Interface mutations in a nanobody designed against a CPCC family cysteine-rich protein

Target, a CPCC family cysteine-rich protein from Enterobacterales: MVIFFYIILKVILWVSNPKMVHQERCLNQLTRWTTGMINNLYPCPCCGKLVFESLGEHDICRNCNWEDDPFQYKNPDRKGGANRMSLNEAREAYQQDKAVI

Starting nanobody: QVQLVESGGGLVQPGGSLRLSCAASGFTLSNAETGWYRQAPGKQRELVARFSTRGKTIYADSVKGRFTISGDNAKNTVYLQMNSLKPEDTAVYYCNATLITDDEDFEDNFYWGQGTQVTVSS

This is the structural model for those sequences.
């Protein structure tokens, strides 16, 4: 109940901001955030488990240790981003029970 | 308008097989990471498999060797072939897609289907 009230209050304050009047994209993001608050986790690109509260923010997966680097997500064969392995190398390593680095 | 429509669920005996389909519209499979997740009553939604035409396929440990995810670009459809079904596979199965675009708004490109019920019972 307290969390729900807090979310509603943040929505009201955000919508009342005049700078947000022309940002339909922001309204869509807010709607998705509020409707997904209970079950809106996103998959780790490496292991696929629903662990992230947001995508592309360099959060580290608690299950497989992959750092969510948006460059490596868009370029899955690129090494040397936030992770030493490429995303596809990490996916293969994870499936073989090897370390993701 | 992106849509994901699952079909192929039903009631099946242990040891049986089902093939789930996820028909995609509003995007092409070559531009997305897609997958199947499932949710049993009282449990959190969990991974079954993820697929990308540009990447490696990922399976949950509990379904490896029994389930196969695949895509048909001509039909813009993702499939989940489920063999050797067990009572613990009983769940609602959800199709998922994350569209890969040039922008940084990944959450705006993230979609769930409505789900299809799979029940494995004698």
């Amino acid at each position: 109940m307290v969390i729900f009230f807090y979310i509603i209050l943040k929505v009201i304050l955000w919508v009342s901001n005049p700078k947000m009047v022309h940002q339909e994209r922001c309204l869509n993001q807010l709607t998705r955030w509020t409707t997904g608050m209970i079950n809106n986790l996103y998959p780790c690109p490496c292991c696929g488990k629903l662990v992230f509260e947001s995508l592309g923010e360099h959060d580290i997966c608690r299950n497989c240790n992959w750092e969510d680097d948006p460059f490596q997500y868009k370029n899955p064969d690129r090494k040397g981003g936030a992770n030493r392995m490429s995303l596809n190398e990490a996916r293969e390593a994870y499936q073989q029970d090897k370390a993701v680095i | 308008q992106v849509q994901l429509v699952e079909s192929g669920g039903g009631l099946v005996q242990p040891g049986g097989s089902l093939r789930l389909s996820c028909a995609a519209s509003g995007f092409t499979l070559s531009n997305a990471e897609t997958g199947w997740y499932r949710q049993a009553p009282g449990k959190q939604r969990e991974l079954v498999a993820r697929f990308s035409t540009r990447g490696k396929t990922i399976y949950a440990d509990s379904v490896k060797g029994r389930f196969t995810i695949s895509g048909d670009n001509a039909k813009n459809t993702v499939y989940l072939q489920m063999n050797s079904l067990k009572p613990e596979d009983t769940a609602v199965y959800y199709c998922n897609a994350t569209l890969i675009t040039d922008d940084e708004d990944f959450e705006d490109n993230f979609y769930w289907g409505q789900g299809t019920q799979v029940t494995v019972s004698s």

The site combines loops and helices of the target. Binder CDR3 lies across target Tyr42, Leu55, Tyr73 and Lys74, CDR2 faces target Asn88, Arg91 and Gln95, and the framework covers target Gly48 and Leu50. Glu33 of CDR1 forms a salt bridge with target Arg91. Numbering is sequential along each chain, rather than by an antibody scheme.

All structures and binding changes here are computational predictions, not measurements. Each design adds binder mutations to the running best, initially the starting nanobody, and is compared with it. Mutations are carried forward only where stated.

On this prediction, F106L/D108Q would make binding much weaker. Binder Phe106 originally rests against target Leu55, Gly56, Pro70, Tyr73 and Lys74, while Asp108 pairs with target Arg32. Leucine offers less surface and glutamine has no charge, so either could loosen CDR3, but the mutant cannot be placed reliably enough to tell.

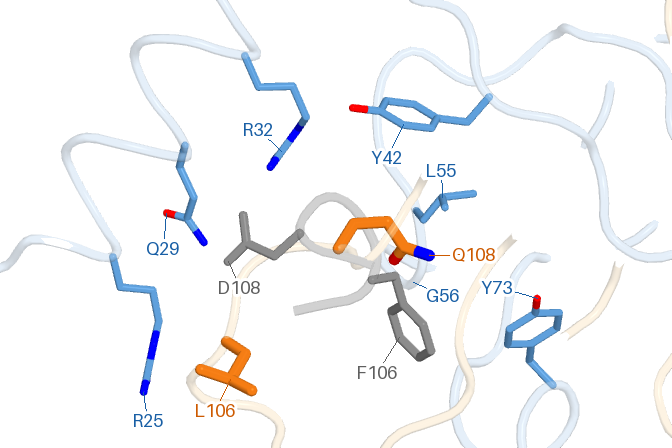
F106L/D108Q near target Arg32, Leu55 and Tyr73, with old side chains gray, new ones orange and target residues blue. Throughout, dashed lines are the polar contacts of just the one model drawn; only those that persist from model to model count as bonds in the text.

With I58V/D108G, the binder is predicted to grip the target much worse. Valine shortens a side chain that touches target Cys47 and Arg91, while glycine removes the charge facing target Arg32 and adds flexibility. No dependable pose emerges. The lost salt bridge, shared with the previous design, is a possible cause.

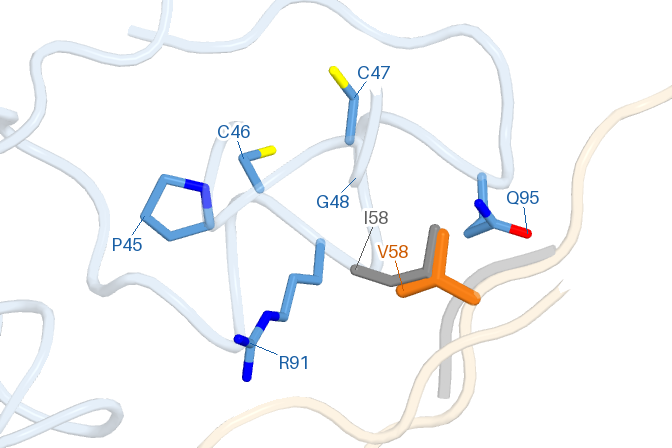
I58V near target Cys47, Arg91 and Gln95.

Predicted binding after S52F/K56R/T98L is far weaker. Beforehand, binder Ser52 has no steady partner, Lys56 meets target Asn88 and Arg91, and Thr98 touches target Tyr73. All the replacements are bulkier and might crowd the interface, although the mutant's placement is too uncertain to show this.

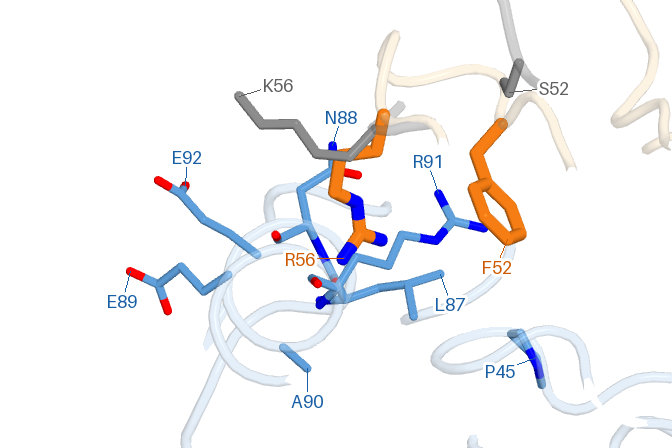
K56R and S52F near target Pro45, Asn88 and Arg91.

The forecast for E107D/F110H is a large impairment. Binder Glu107 lies along target Arg32, Tyr42, Ser54 and Leu55 and hydrogen-bonds to the Leu55 backbone, while Phe110 covers target Tyr42 and Pro43. A shorter acid and a more polar ring may suit this surface poorly, but there is no trustworthy pose to inspect.

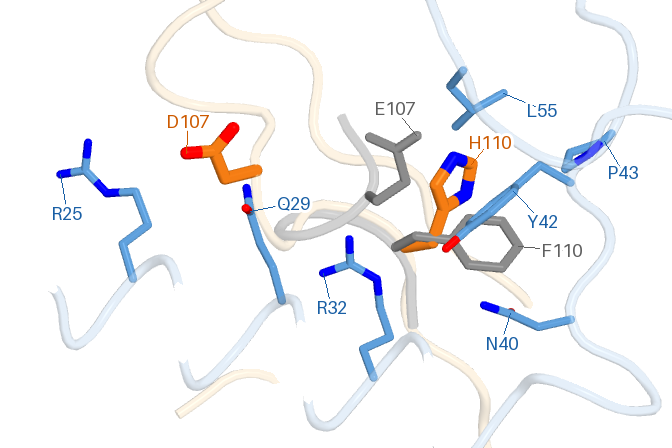
E107D/F110H near target Arg32, Tyr42, Pro43 and Leu55.

S52F/T57P would, on this prediction, make binding stronger. Where serine had no steady contact, binder Phe52 lies against target Arg91, whose flat guanidinium group and aliphatic stem suit an aromatic ring. Pro57, like threonine, only grazes target Gln95, though it may stiffen CDR2. Binder Arg54 and Lys56 give up backbone hydrogen bonds to target Asn88, with Arg54 gaining a salt bridge to target Asp77 and Lys56 a backbone bond to Gln95. The pair is carried forward.

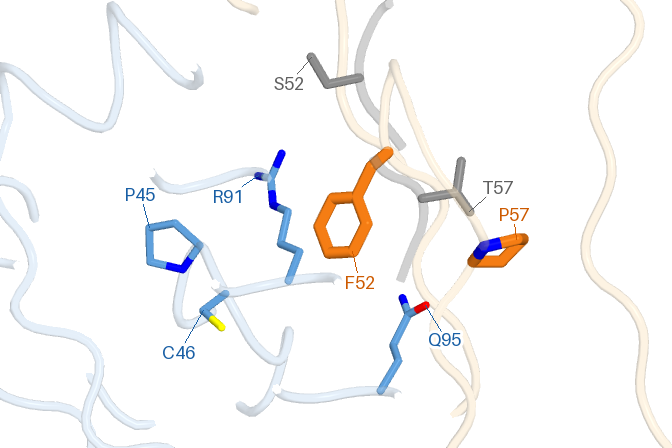
S52F/T57P near target Pro45, Arg91 and Gln95.

With T98L/E104D/F106L, the binder is expected to grip the target better. Binder Leu98 reaches target Leu55 and Tyr73, where threonine now only brushes Tyr73. Leu106 covers the same hydrophobic patch, though it gives up phenylalanine's other contacts. Asp104 forms a salt bridge with target Lys74, which glutamate hardly reaches in the running best. All three are kept. Both leucines appeared in earlier setbacks, so their effect evidently depends on the accompanying residues.

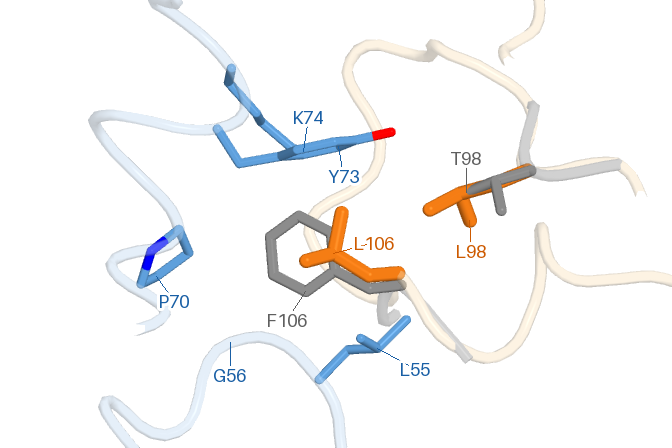
F106L and T98L near target Leu55, Pro70 and Tyr73.

Binding after E33N/R54K/E107Y is computed to be weaker. Binder Asn33 exchanges the salt bridge with target Arg91 for a hydrogen bond to target Tyr73. Lys54 leaves target Asp77 for Pro76 and Arg91. Tyr107 gains bonds to target Arg32 and Glu57 but loses Tyr42. The new contacts apparently do not compensate for the lost charge pairs and packing.

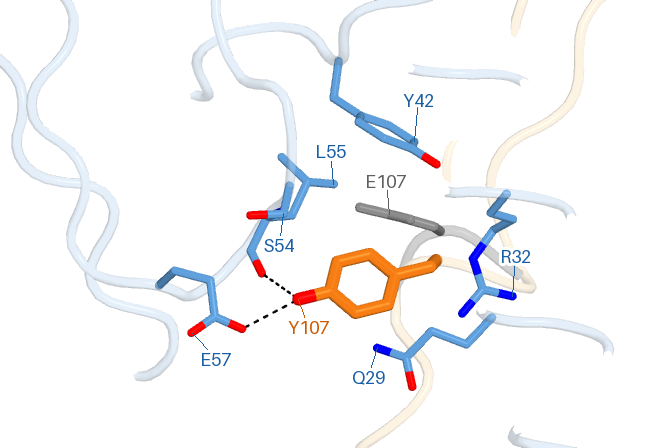
E107Y near target Arg32, Tyr42, Leu55 and Glu57.

E33W/R54H/D103W is predicted to be a severe impairment. It removes the charges with which binder Glu33 and Arg54 pair with target Arg91 and Asp77, and puts a large ring where the binder backbone bonds to target Lys74. The complex cannot be modelled with confidence, so lost charge and added bulk both remain possible explanations.

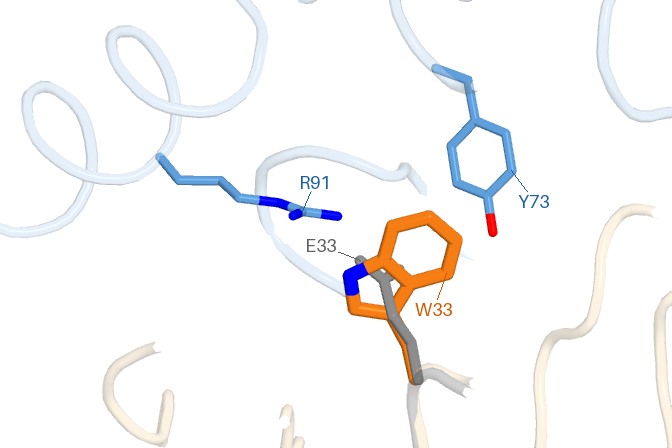
E33W near target Tyr73 and Arg91.

On this prediction, I58V/N109Y would strengthen binding. Binder Val58 keeps target Gln95 but loses the contacts isoleucine makes with target Cys47 and Tyr94, and neither residue at 109 touches the target steadily. Binder Phe52 gains target Pro45, perhaps because CDR2 settles differently, while Pro57 loses a backbone bond to Gln95. The contacts do not clearly explain the gain. Both mutations join the running best.

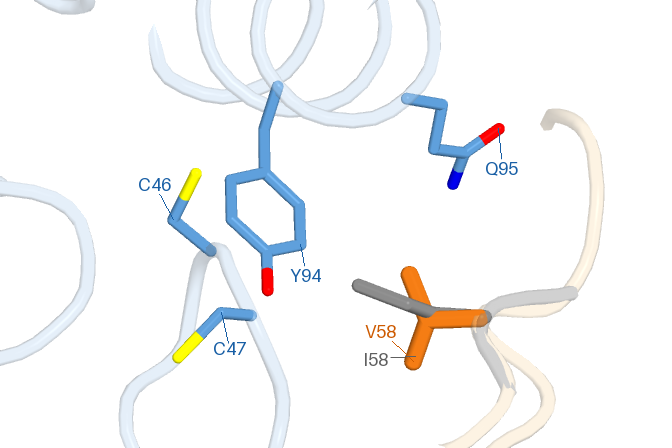
I58V near target Cys47, Tyr94 and Gln95.

With K56N/P57A/D108S, the predicted grip is about the same. Binder Asn56 loses the backbone bond to target Gln95, and Ala57 stays as peripheral as proline. Ser108 gives up a salt bridge, by now made with target Arg25. Binder Asp102 and Asp104 release target Lys74 as the Thr101 backbone engages it. These polar contacts seem dispensable or replaceable in this background.

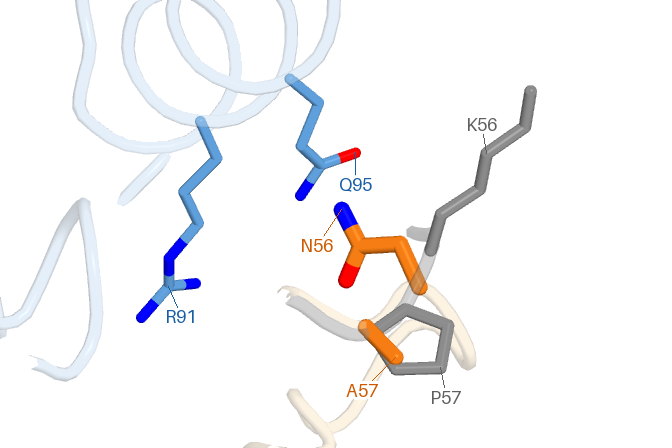
K56N/P57A near target Arg91 and Gln95.

Modelled binding after R50Q/L98S is essentially unchanged. Binder Gln50 touches target Gly48 instead of Pro43, and Ser98 only skims target Tyr73. The pose shifts and binder Phe52 loses target Pro45. Leu98 has only marginal contacts in the running best, which may explain why a small polar residue is tolerated.

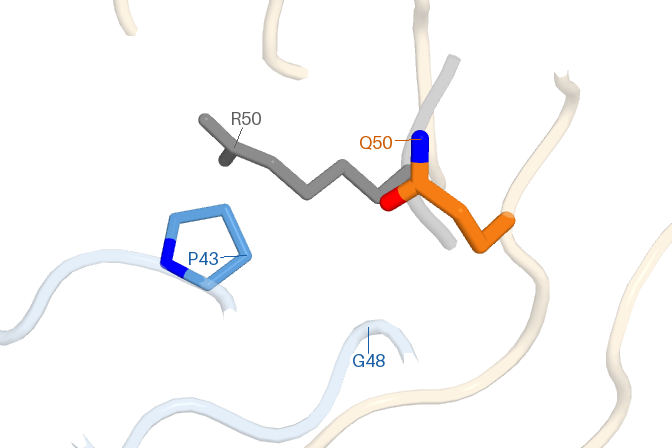
R50Q near target Pro43 and Gly48.

For E33R/E107D, the prediction is a large impairment. Arginine puts a positive charge where binder Glu33 pairs with target Arg91, and aspartate shortens the side chain lying along target Tyr42, Ser54 and Leu55. Repulsion and poorer reach are both plausible, but no reliable pose is available to confirm either.

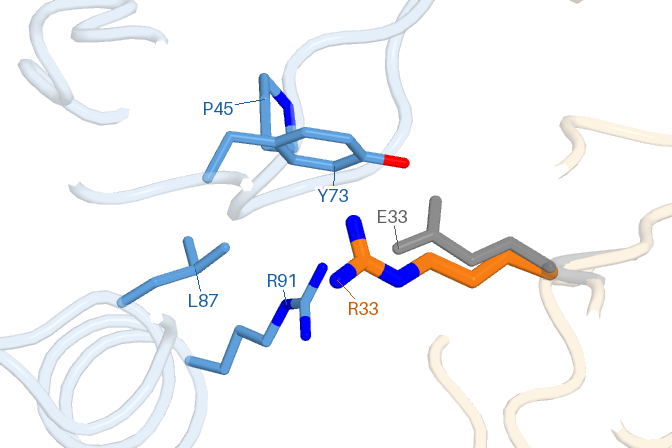
E33R near target Tyr73 and Arg91.

L98F/D102W would make binding much weaker on this prediction. Binder Phe98 meets target Leu55 and Tyr73 more fully than leucine does, and Trp102 leans on target Lys74 in place of a backbone hydrogen bond. However, the pose shifts and binder Leu106 loses Tyr73. The large rings may displace CDR3 from its former fit.

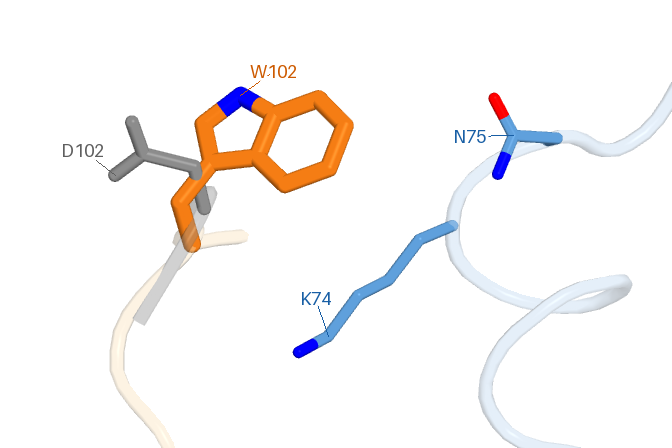
D102W near target Lys74 and Asn75.

With E33D/F52R, the modelled binder grips the target far worse. Binder Asp33 retains both the Tyr73 contact and the Arg91 salt bridge on the target. Arg52 bonds to the Tyr73 backbone and touches target Pro76, but replaces the ring against Pro45 and Arg91 with a like charge near Arg91. The pose moves, and binder Arg54 loses target Asp77. Arg52 is the likelier culprit, although it is not tested alone.

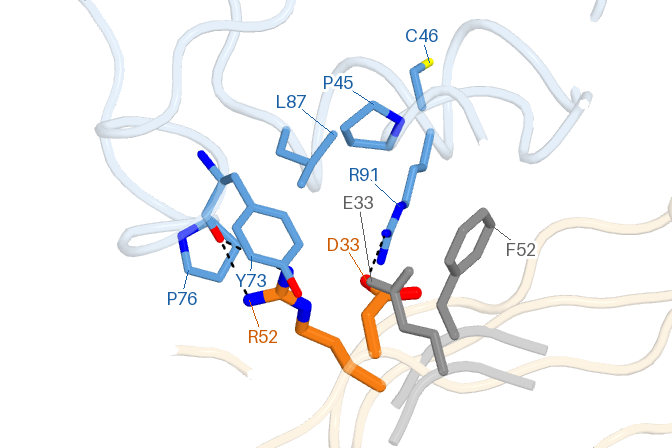
E33D/F52R near target Pro45, Tyr73, Pro76 and Arg91.

Binding after F52T/L106Y/E107D is expected to be much weaker. Binder Thr52 loses target Pro45 and scarcely reaches Arg91. Tyr106 adds contacts with target Gly56 and Pro70 and a hydrogen bond to Asp68, while Asp107 keeps glutamate's partners. The binder nevertheless shifts, losing its links to target Lys49, Asp77 and Gln95, which suggests that extra CDR3 contacts cannot offset a disturbed CDR2.

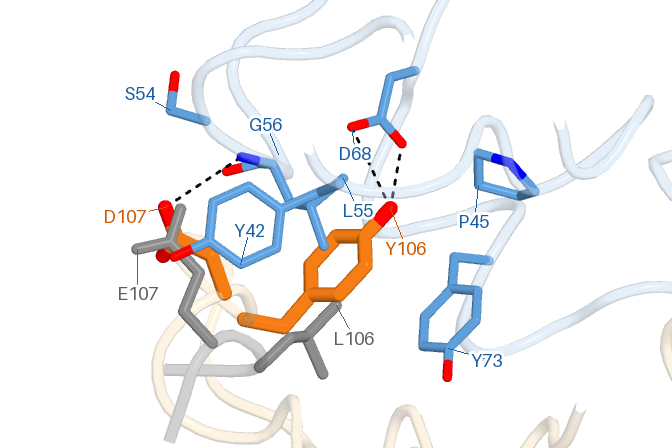
E107D and L106Y near target Tyr42, Leu55, Asp68 and Tyr73.

F52T/E107D, which leaves binder Leu106 in place, is forecast to impair binding greatly. Thr52 again barely reaches target Arg91, and Asp107 keeps its bond to the target Leu55 backbone but no longer rests against that residue. In the shifted pose, binder Arg54 trades target Asp77 for the backbone of Tyr73 and Lys74. Tyr106 is therefore not needed for the previous loss, though the remaining mutations cannot be separated.

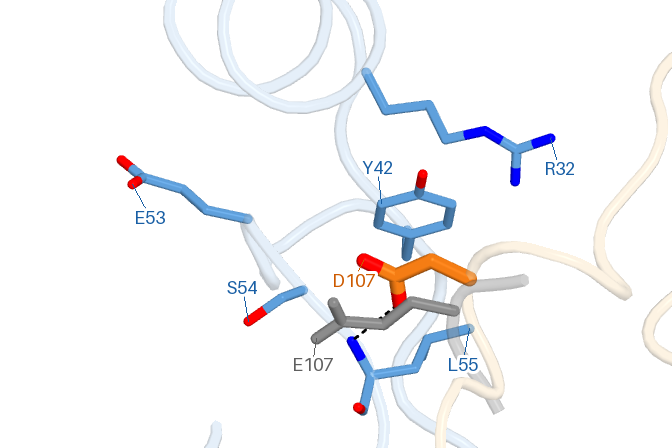
E107D near target Tyr42, Ser54 and Leu55.

On this prediction, F52Y/E107Y would weaken binding sharply. Binder Tyr52 stays against target Arg91 and hydrogen-bonds to the backbone of Pro45 and Cys46. Tyr107 meets target Gln29 and Arg32 but gives up Tyr42, Ser54 and the Leu55 backbone bond. The pose shifts and binder Leu106 loses Leu55, so the new hydrogen bonds may come at the expense of the CDR3 fit.

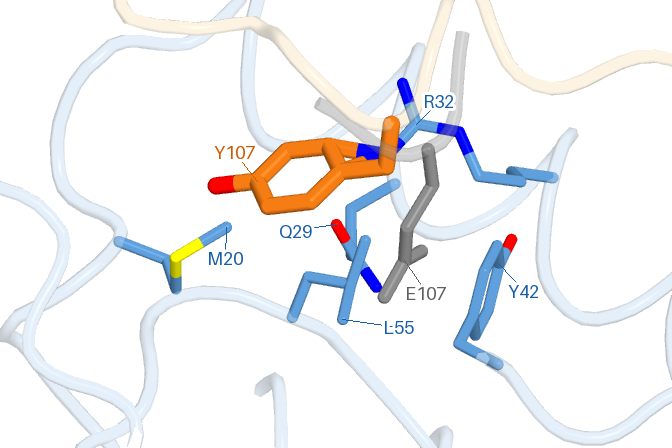
E107Y near target Gln29, Arg32, Tyr42 and Leu55.

With L106I/Y111L, the binder is predicted to grip the target worse. Binder Ile106 loses leucine's contacts with target Leu55 and Tyr73, while position 111 has no steady partner before or after. The pose moves, and binder Asp102, Asp103 and Asp104 all release target Lys74. Isoleucine branches closer to the backbone, which may not suit this loop.

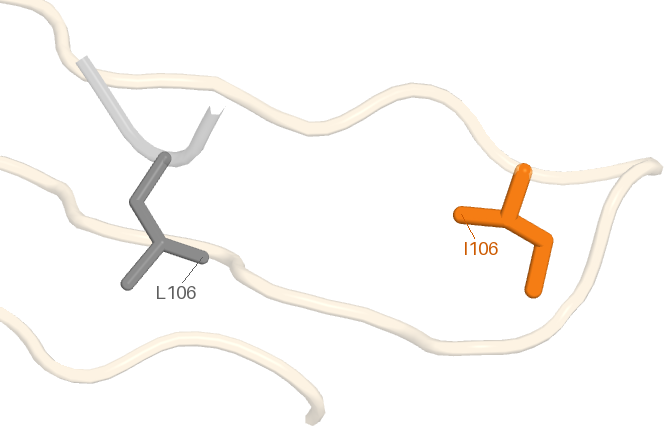
L106I, with no target residue near enough to be drawn.

Computed binding after R50K/F110Y is far weaker. Binder Lys50 moves from target Pro43 to Gly48, Tyr110 keeps target Tyr42 and Pro43, and Phe52 loses target Pro45. Similar changes at 50 and 52 were harmless with R50Q/L98S, so suspicion falls on the added hydroxyl or on lysine itself. The contacts do not explain a loss this large.

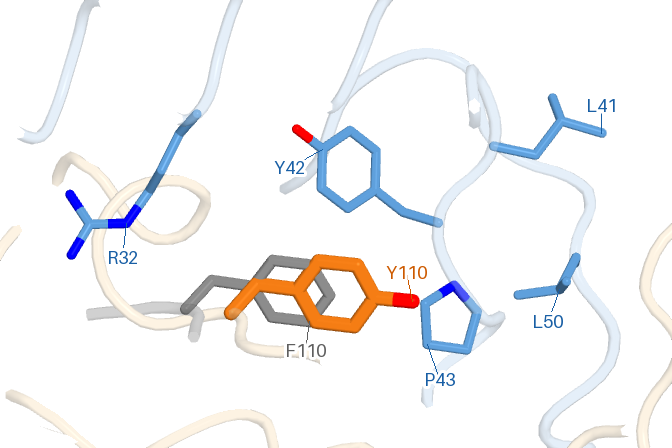
F110Y near target Tyr42, Pro43 and Leu50.

The best design overall carries S52F/T57P/I58V/T98L/E104D/F106L/N109Y. Its interface is modelled with confidence, and it is predicted to bind far better than the starting nanobody.

Final nanobody: QVQLVESGGGLVQPGGSLRLSCAASGFTLSNAETGWYRQAPGKQRELVARFFTRGKPVYADSVKGRFTISGDNAKNTVYLQMNSLKPEDTAVYYCNALLITDDDDLEDYFYWGQGTQVTVSS

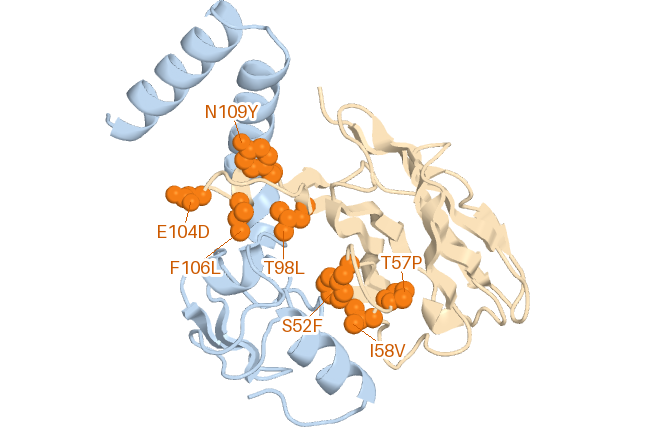
The final complex, with the target pale blue, the binder pale orange and side chains that differ from the start as orange spheres.

The predictions favor a binder that covers this target's hydrophobic patches and matches the charges around them, with the caution that no mutation is tested alone. In CDR2, they favor phenylalanine at 52 against target Pro45 and Arg91, and arginine at 54 opposite target Asp77. Binder position 33 is best kept acidic for Arg91. In CDR3, they favor leucine at 106 on target Leu55 and Tyr73, glutamate at 107 along Tyr42, Ser54 and Leu55, phenylalanine at 110 on Tyr42 and Pro43, and aspartates at 102 to 104 beside Lys74. Binder framework residues Tyr37, Arg45, Leu47 and Trp112 cover target Gly48 to Leu50 and are never varied.

Binder positions 50, 56, 57, 98 and 108 accept some smaller or neutral residues in the later background. The predictions disfavor positive charge at 33 or 52, tryptophan at 102 or 103, and isoleucine at 106. Every design that replaces Phe52, Glu107 or Phe110 fares worse, even when the change looks conservative or adds hydrogen bonds.